# Side-chain swaps in a nanobody modelled against an acetyltransferase

Our target was ribosomal protein S18-alanine N-acetyltransferase from Chloroflexota.

Target sequence: MNDEGRIRLRPMSAADLAHVNVIEQRSFHTPWPEKAFAEALSHNQSALCWVAEWVEENQPPKVVADAVVWLILDEAHIGTLAVHPDYRARSIARKLLAKVLLEAIRFGATHALLEVRAGNLIAHHLYRKFGFDVVGIRKGYYQESGEDALLMTLNPLVTEKLADLLVSR

Starting nanobody, numbered sequentially along the chain: EVKLVESGGGLVQPGGSLRLSCAASGSLSILYSVGWYRQTPGKQRDLVADIILYVLIHYGDSVKGRFTISRDNTKNTVYLQMNSLKPEDTAVYYCYGRRFPVGEYWGQGTQVTVSS

Computed backbone of the complex, before any changes:
Amino acid sequence: MNDEGRIRLRPMSAADLAHVNVIEQRSFHTPWPEKAFAEALSHNQSALCWVAEWVEENQPPKVVADAVVWLILDEAHIGTLAVHPDYRARSIARKLLAKVLLEAIRFGATHALLEVRAGNLIAHHLYRKFGFDVVGIRKGYYQESGEDALLMTLNPLVTEKLADLLVSR
Amino acid sequence: EVKLVESGGGLVQPGGSLRLSCAASGSLSILYSVGWYRQTPGKQRDLVADIILYVLIHYGDSVKGRFTISRDNTKNTVYLQMNSLKPEDTAVYYCYGRRFPVGEYWGQGTQVTVSS
């Protein structure tokens, strides 16, 4: 696969919602509905909504990933993180997550939290690169499959480590 | 430190409506998940509706289209609007909140009875 484009990270806007909805539909069994993203955008002091664009010469930028992170007290809750299937394995999820967590630090977050399907090994590898640790298991959390969720925490959030994850190859 | 107290239950005829309220004594904003479960005698509690991360709303299959959940963090209240009630909706309704990673908060329950 030729990766001649580059990644550009920016805040999500209402104009992105159709593309974000497609990414979610292709990424999850129970995707976030478009209405949920619109609602998250309306809480711009409590929700960090970001996208990644794939930028190539002579092509309009293409939205290929999305992330929403909620700020509750000093906690950054990762609500969704998805990359369009055709753009996976290009470090897009890692760079987008690193960027959004750096923004979360600026808004006062000290640690991050998430739930992830026990069988999602790709996501587990990504989160372990950040230093997330499993702190619990919620049995049968995903109703459609009966699958367990792993509860993971990254504590503390460290600016220098996240910056390295953002800029590394 | 969140205490949840339900109100609005009662007796209603089939086809009627009720609005349940759940008042929190602490801040609802520390709960990433809030919602309603119901229980009939001899059965486990079933999900009625919940709101996750302010935006993800789920309903039990038997109540979709008839019930609406909402939350108002400034009033520290979760609401359940129940329309087109059926005898099958008769149950004790519990307000529920969850805080990561394992915090769970339950109200005392309020009885809803739909008499045929």

Every structure and every effect on binding came from computational prediction, and none was measured.

## 1. Y32H + F100Y

For Y32H + F100Y, the predicted call was worse. In the starting binder, Tyr32 of CDR1 hydrogen-bonded to the target's Glu115 and Arg138, while Phe100 of CDR3 lay against Leu113, Leu114, Glu115 and Leu151. The variant could not be placed reliably. Perhaps histidine was too short for those bonds, or the new hydroxyl at position 100 suited the leucines poorly. We kept the starting design.

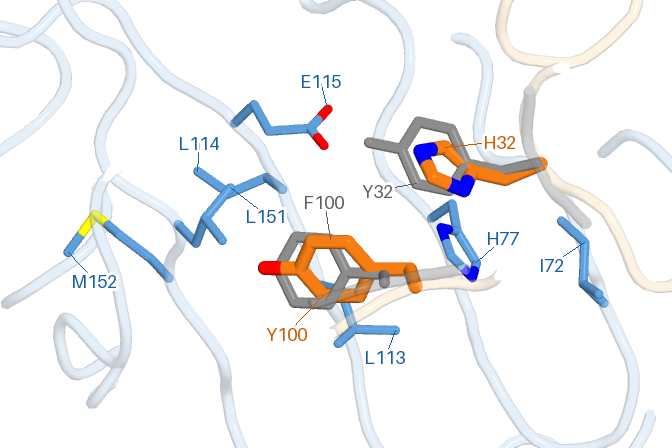
Y32H + F100Y near the target's Leu113, Glu115 and Leu151, with old side chains gray, new ones orange and target residues blue. The close-ups each come from a single predicted structure, whose polar contacts are dashed; only those that persist from model to model count as bonds in the text.

## 2. L53V + V55P

When introduced into CDR2, L53V + V55P was predicted to impair binding. The binder's Leu53 had touched the target's Trp70 and His77, and Val55 had nestled among Trp32, Ala36, Glu39 and Trp70. No dependable binding mode emerged. Valine may have lacked leucine's reach, or proline may have distorted the loop.

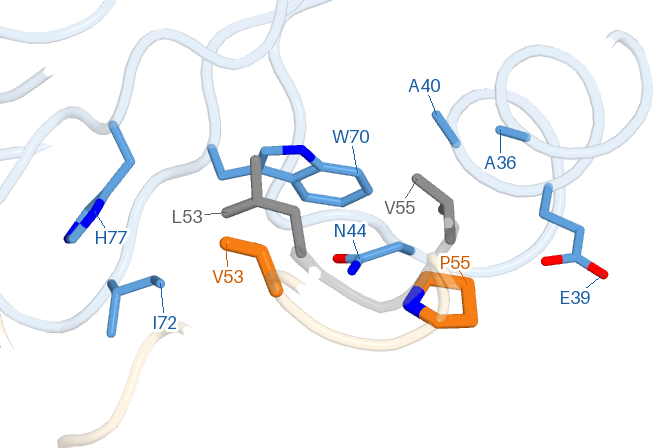
L53V + V55P beside the target's Ala36, Glu39, Trp70 and His77.

## 3. V55I + L56I

The V55I + L56I variant lost predicted affinity, and its position on the target became uncertain. The binder's Val55 and Leu56 had both rested against the target's Trp32. These swaps preserved hydrophobicity, so shape was the likelier issue: an extra carbon at position 55, or a branch closer to the backbone at 56.

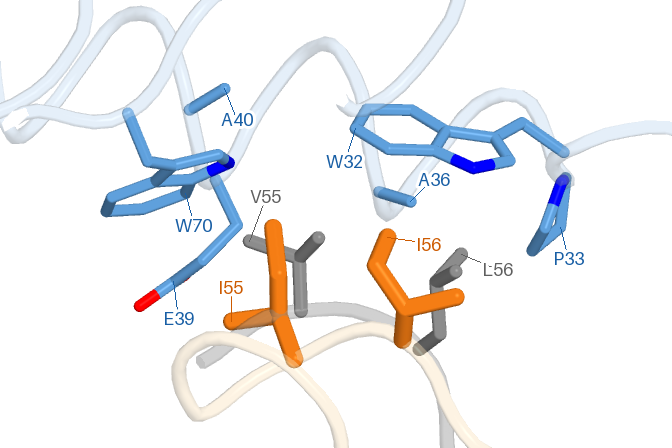
V55I + L56I near the target's Trp32, Ala36 and Trp70.

## 4. L53F + L56N

L53F + L56N drew a computed verdict of worse, with no trustworthy arrangement of the complex. Both binder leucines had met target rings, Leu53 at Trp70 and His77, and Leu56 at Trp32. Phenylalanine may have been too bulky, or asparagine too polar for a tryptophan face. The starting design remained the current lead.

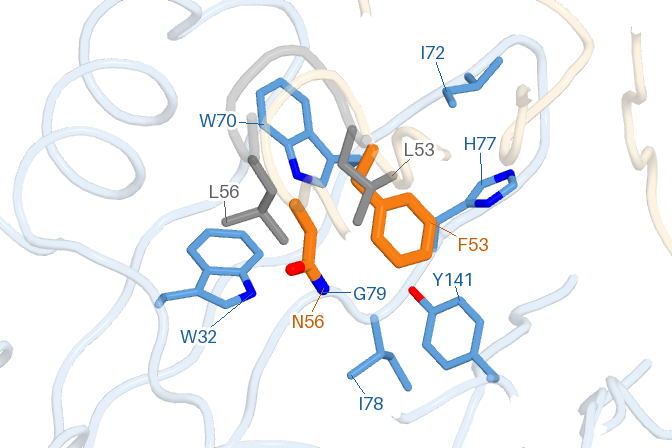
L53F + L56N among the target's Trp32, Trp70 and His77.

## 5. F100M + P101L

Placed in CDR3, F100M + P101L improved predicted binding. The binder's Met100 kept phenylalanine's contacts with the target's Leu113, Glu115 and Leu151, and traded Leu114 for His77. Leu101 gave up proline's backbone hydrogen bond to Arg138 and settled against Leu113 and Val135. The binder's Arg98 also gained a salt bridge to Glu115.

Flexible, nonpolar side chains plausibly fitted these largely hydrophobic strands better, though we could not credit either swap alone. Both entered the current lead.

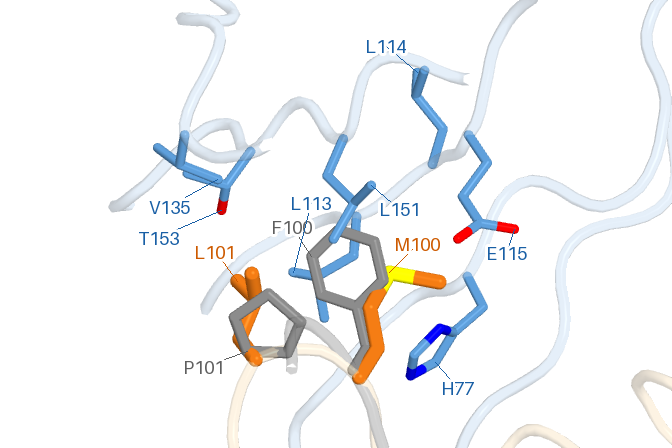
F100M + P101L against the target's His77, Leu113, Val135 and Leu151.

## 6. R98F

The R98F variant gained affinity in the prediction. In CDR3, Arg98 had formed a salt bridge with the target's Glu115, but it had also pressed against Arg138, another positive charge. Phenylalanine kept the Arg138 contact without that repulsion, and the binder's framework residue Leu47 now reached the target's Gln143.

An aromatic ring can lie favorably against arginine, and here that apparently outweighed losing the salt bridge. We carried Phe98 forward.

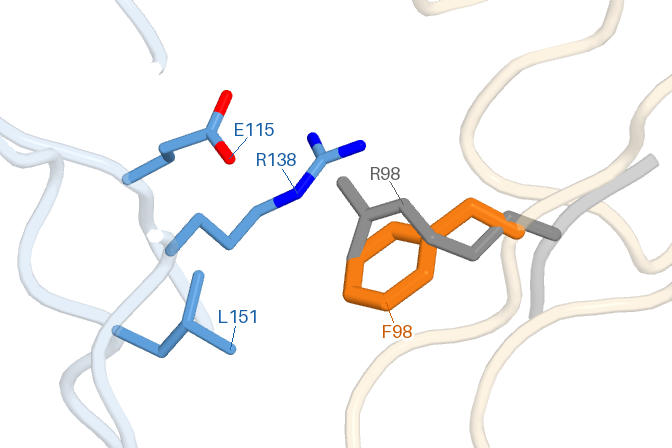
R98F beside the target's Glu115, Arg138 and Leu151.

## 7. I30Q + L53F

For I30Q + L53F, the modelled call was worse. Gln30 in CDR1 still touched the target's Leu73, as isoleucine had. Phe53 retained leucine's contacts with Trp70 and His77 and added Gly79. Those contacts did not explain the decline, although a polar amide beside Leu73 or crowding by the ring could have contributed. Neither swap was kept.

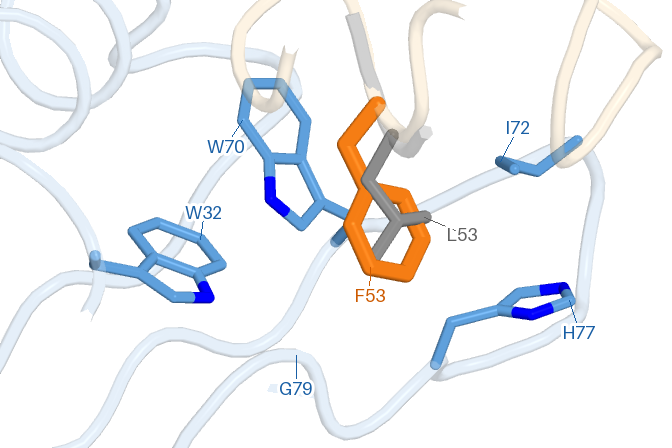
L53F near the target's Trp70, His77 and Gly79.

## 8. Y54L

On its own, Y54L had no appreciable effect on predicted binding. Leucine leaned on the target's Trp70 just as tyrosine had, suggesting that this CDR2 position needed neither a ring nor a hydroxyl. The current lead retained Tyr54.

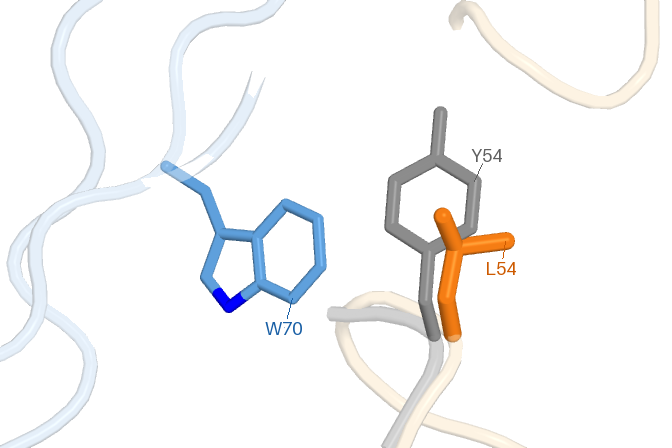
Y54L next to the target's Trp70.

## 9. Y96F + R99F

The Y96F + R99F variant suffered a large loss of predicted affinity and had no convincing placement. In the current lead's CDR3, Tyr96 hydrogen-bonded to the target's Arg138, and Arg99 formed a salt bridge with Glu75. Phenylalanine offers neither a hydroxyl nor a charge, so probably at least one of these polar links mattered greatly.

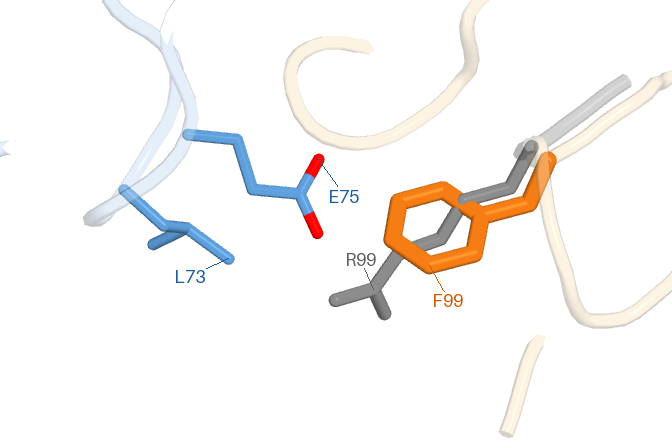
R99F near the target's Leu73 and Glu75.

## 10. L56Y

For L56Y, the predicted call was no real difference. Tyrosine preserved this CDR2 position's contact with the target's Trp32 and extended to Gly79, while the binder's Met100 lost touch with His77. There seemed to be room for a ring, but no net benefit, so Leu56 stayed.

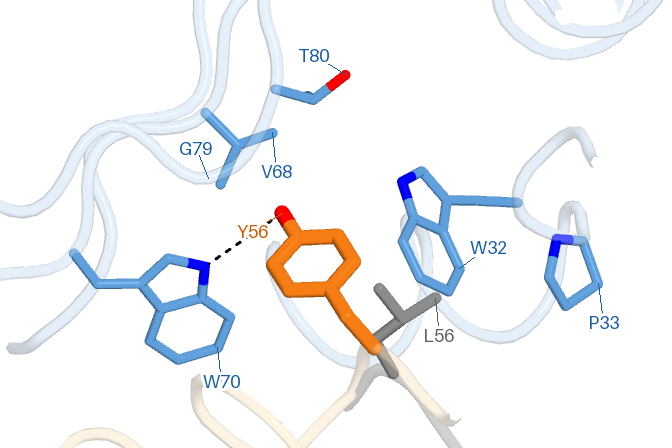
L56Y beside the target's Trp32 and Gly79.

## 11. Y32T + V55E

Together, Y32T + V55E sharply impaired predicted binding and left the complex poorly defined. The binder's Tyr32 had lain against the target's His77 and Glu115, hydrogen-bonding to the latter, and threonine was probably too short to do that. Glutamate at position 55 would have brought a negative charge to valine's mostly nonpolar site, next to the target's Glu39. Either could have been responsible.

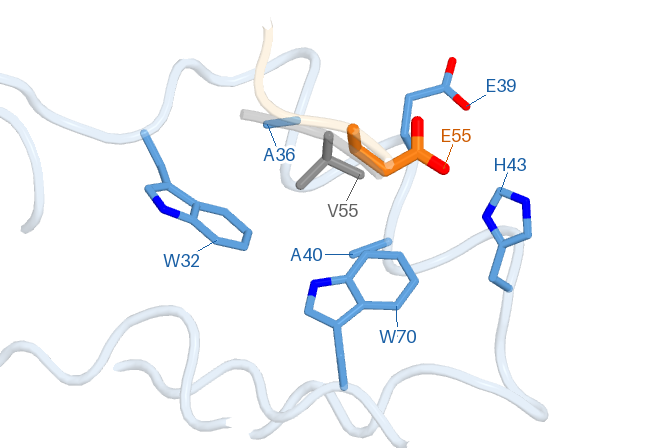
V55E among the target's Trp32, Ala36, Glu39 and Trp70.

## 12. Y54E + H58R

The Y54E + H58R variant gained predicted affinity. Both swaps sat in CDR2, where Glu54 maintained tyrosine's contact with the target's Trp70. The binder's His58 had made no consistent contact, but Arg58 lay along the target's Tyr141 and hydrogen-bonded to its backbone.

Arginine's reach to that loop offered a plausible explanation, although neither swap was tested alone. This variant became the current lead.

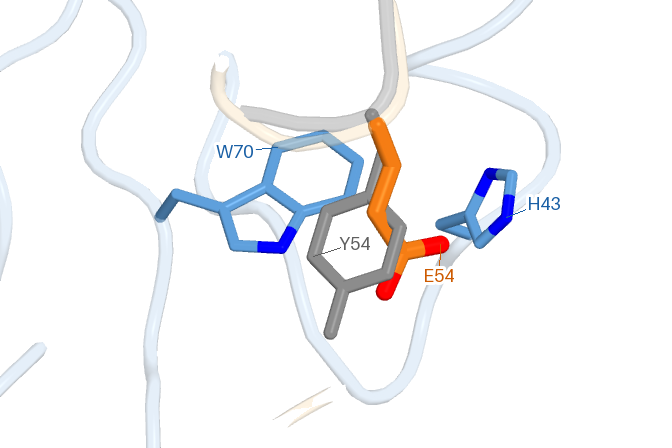
Y54E near the target's His43 and Trp70.

## 13. I30V + R58K

For I30V + R58K, the computed call was about the same. The binder's Val30 preserved isoleucine's nonpolar contact with the target's Leu73. Lys58 lost arginine's hydrogen bond and only grazed Tyr141 and Tyr142. That bond therefore looked dispensable, unless valine made up for it. We left the current lead unchanged.

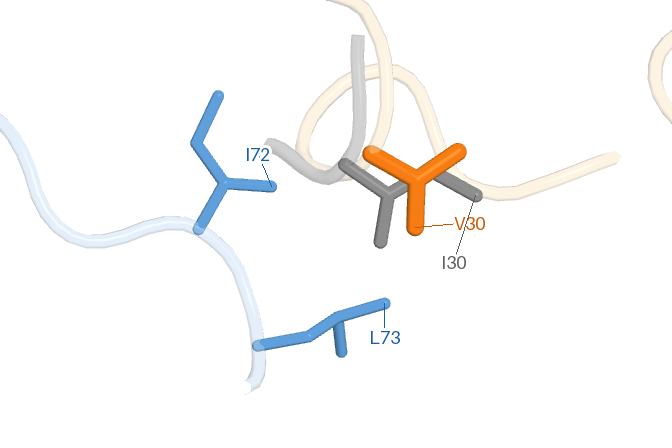
I30V beside the target's Ile72 and Leu73.

## 14. R58I + M100F

Introducing R58I + M100F weakened predicted binding. The binder's Ile58 merely brushed the target's Tyr141, without arginine's hydrogen bond. Phe100 kept methionine's contacts with His77, Leu113 and Leu114, but exchanged Glu115 for Leu151. Since lysine had been tolerated at position 58, any cost there more likely came from losing length or positive charge. The rigid ring at 100 was an equally possible cause, and we kept neither swap.

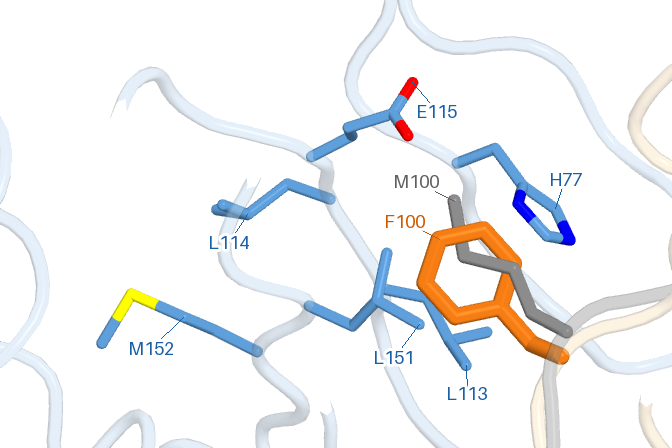
M100F against the target's His77, Leu113, Leu114 and Leu151.

## 15. R58H + F98R

The R58H + F98R variant, which restored two starting residues, lost predicted affinity. His58 fell out of contact with the target's Tyr141. Where Phe98 had touched Arg138 and Leu151, Arg98 regained the Glu115 salt bridge but again sat against the like charge of Arg138. The binder's Met100 also lost the target's Leu114. This agreed with the earlier single swap at position 98, though His58 may have shared the cost.

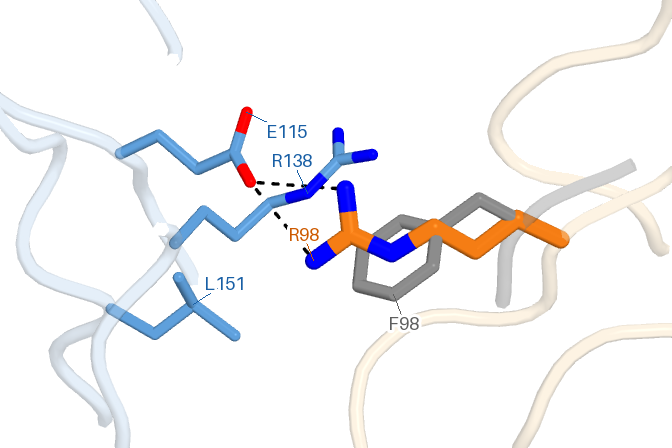
F98R near the target's Glu115, Arg138 and Leu151.

## What the predictions favored

The best design overall was variant 12, carrying Y54E + H58R + R98F + F100M + P101L. Its predicted binding was far better than the starting nanobody's, and its interface was modelled with moderate confidence.

Final sequence: EVKLVESGGGLVQPGGSLRLSCAASGSLSILYSVGWYRQTPGKQRDLVADIILEVLIRYGDSVKGRFTISRDNTKNTVYLQMNSLKPEDTAVYYCYGFRMLVGEYWGQGTQVTVSS

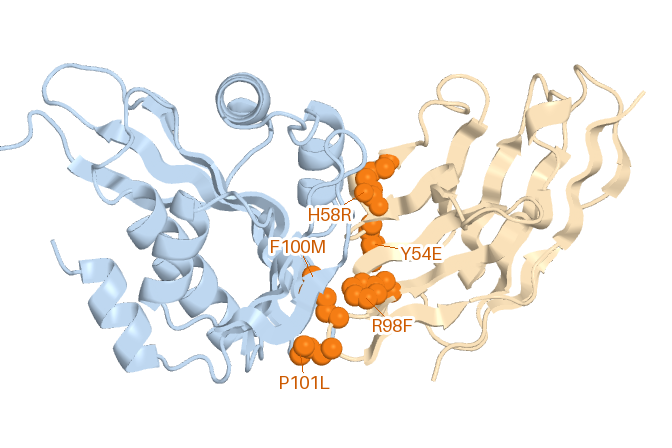
The whole final complex, with the target pale blue, the binder pale orange and side chains that differ from the start as orange spheres.

In CDR3, the predictions favored an uncharged ring at position 98 against the target's Arg138, the only gain traced to a single swap. They also favored flexible, nonpolar Met100 and Leu101 over the strands bearing the target's Leu113 and Val135. The best design retained polar partners for the target's charges: Tyr32 for Glu115, Tyr96 for Arg138 and Arg99 for Glu75.

In CDR2, they favored the binder's aliphatic Leu53 and compact Val55 around the target's Trp70, leucine or tyrosine at 56 against Trp32, and a long, basic side chain at 58 toward Tyr141. Position 54 accepted aromatic, aliphatic and acidic residues, while position 30 in CDR1 took isoleucine or valine beside the target's Leu73.

The clearest thing to avoid was arginine at binder position 98, next to the target's Arg138. On the weaker evidence of paired swaps, the predictions also argued against shortening the binder's Tyr32, reshaping Leu53 or Val55, putting a charge at 55, and stripping the polar groups from Tyr96 and Arg99.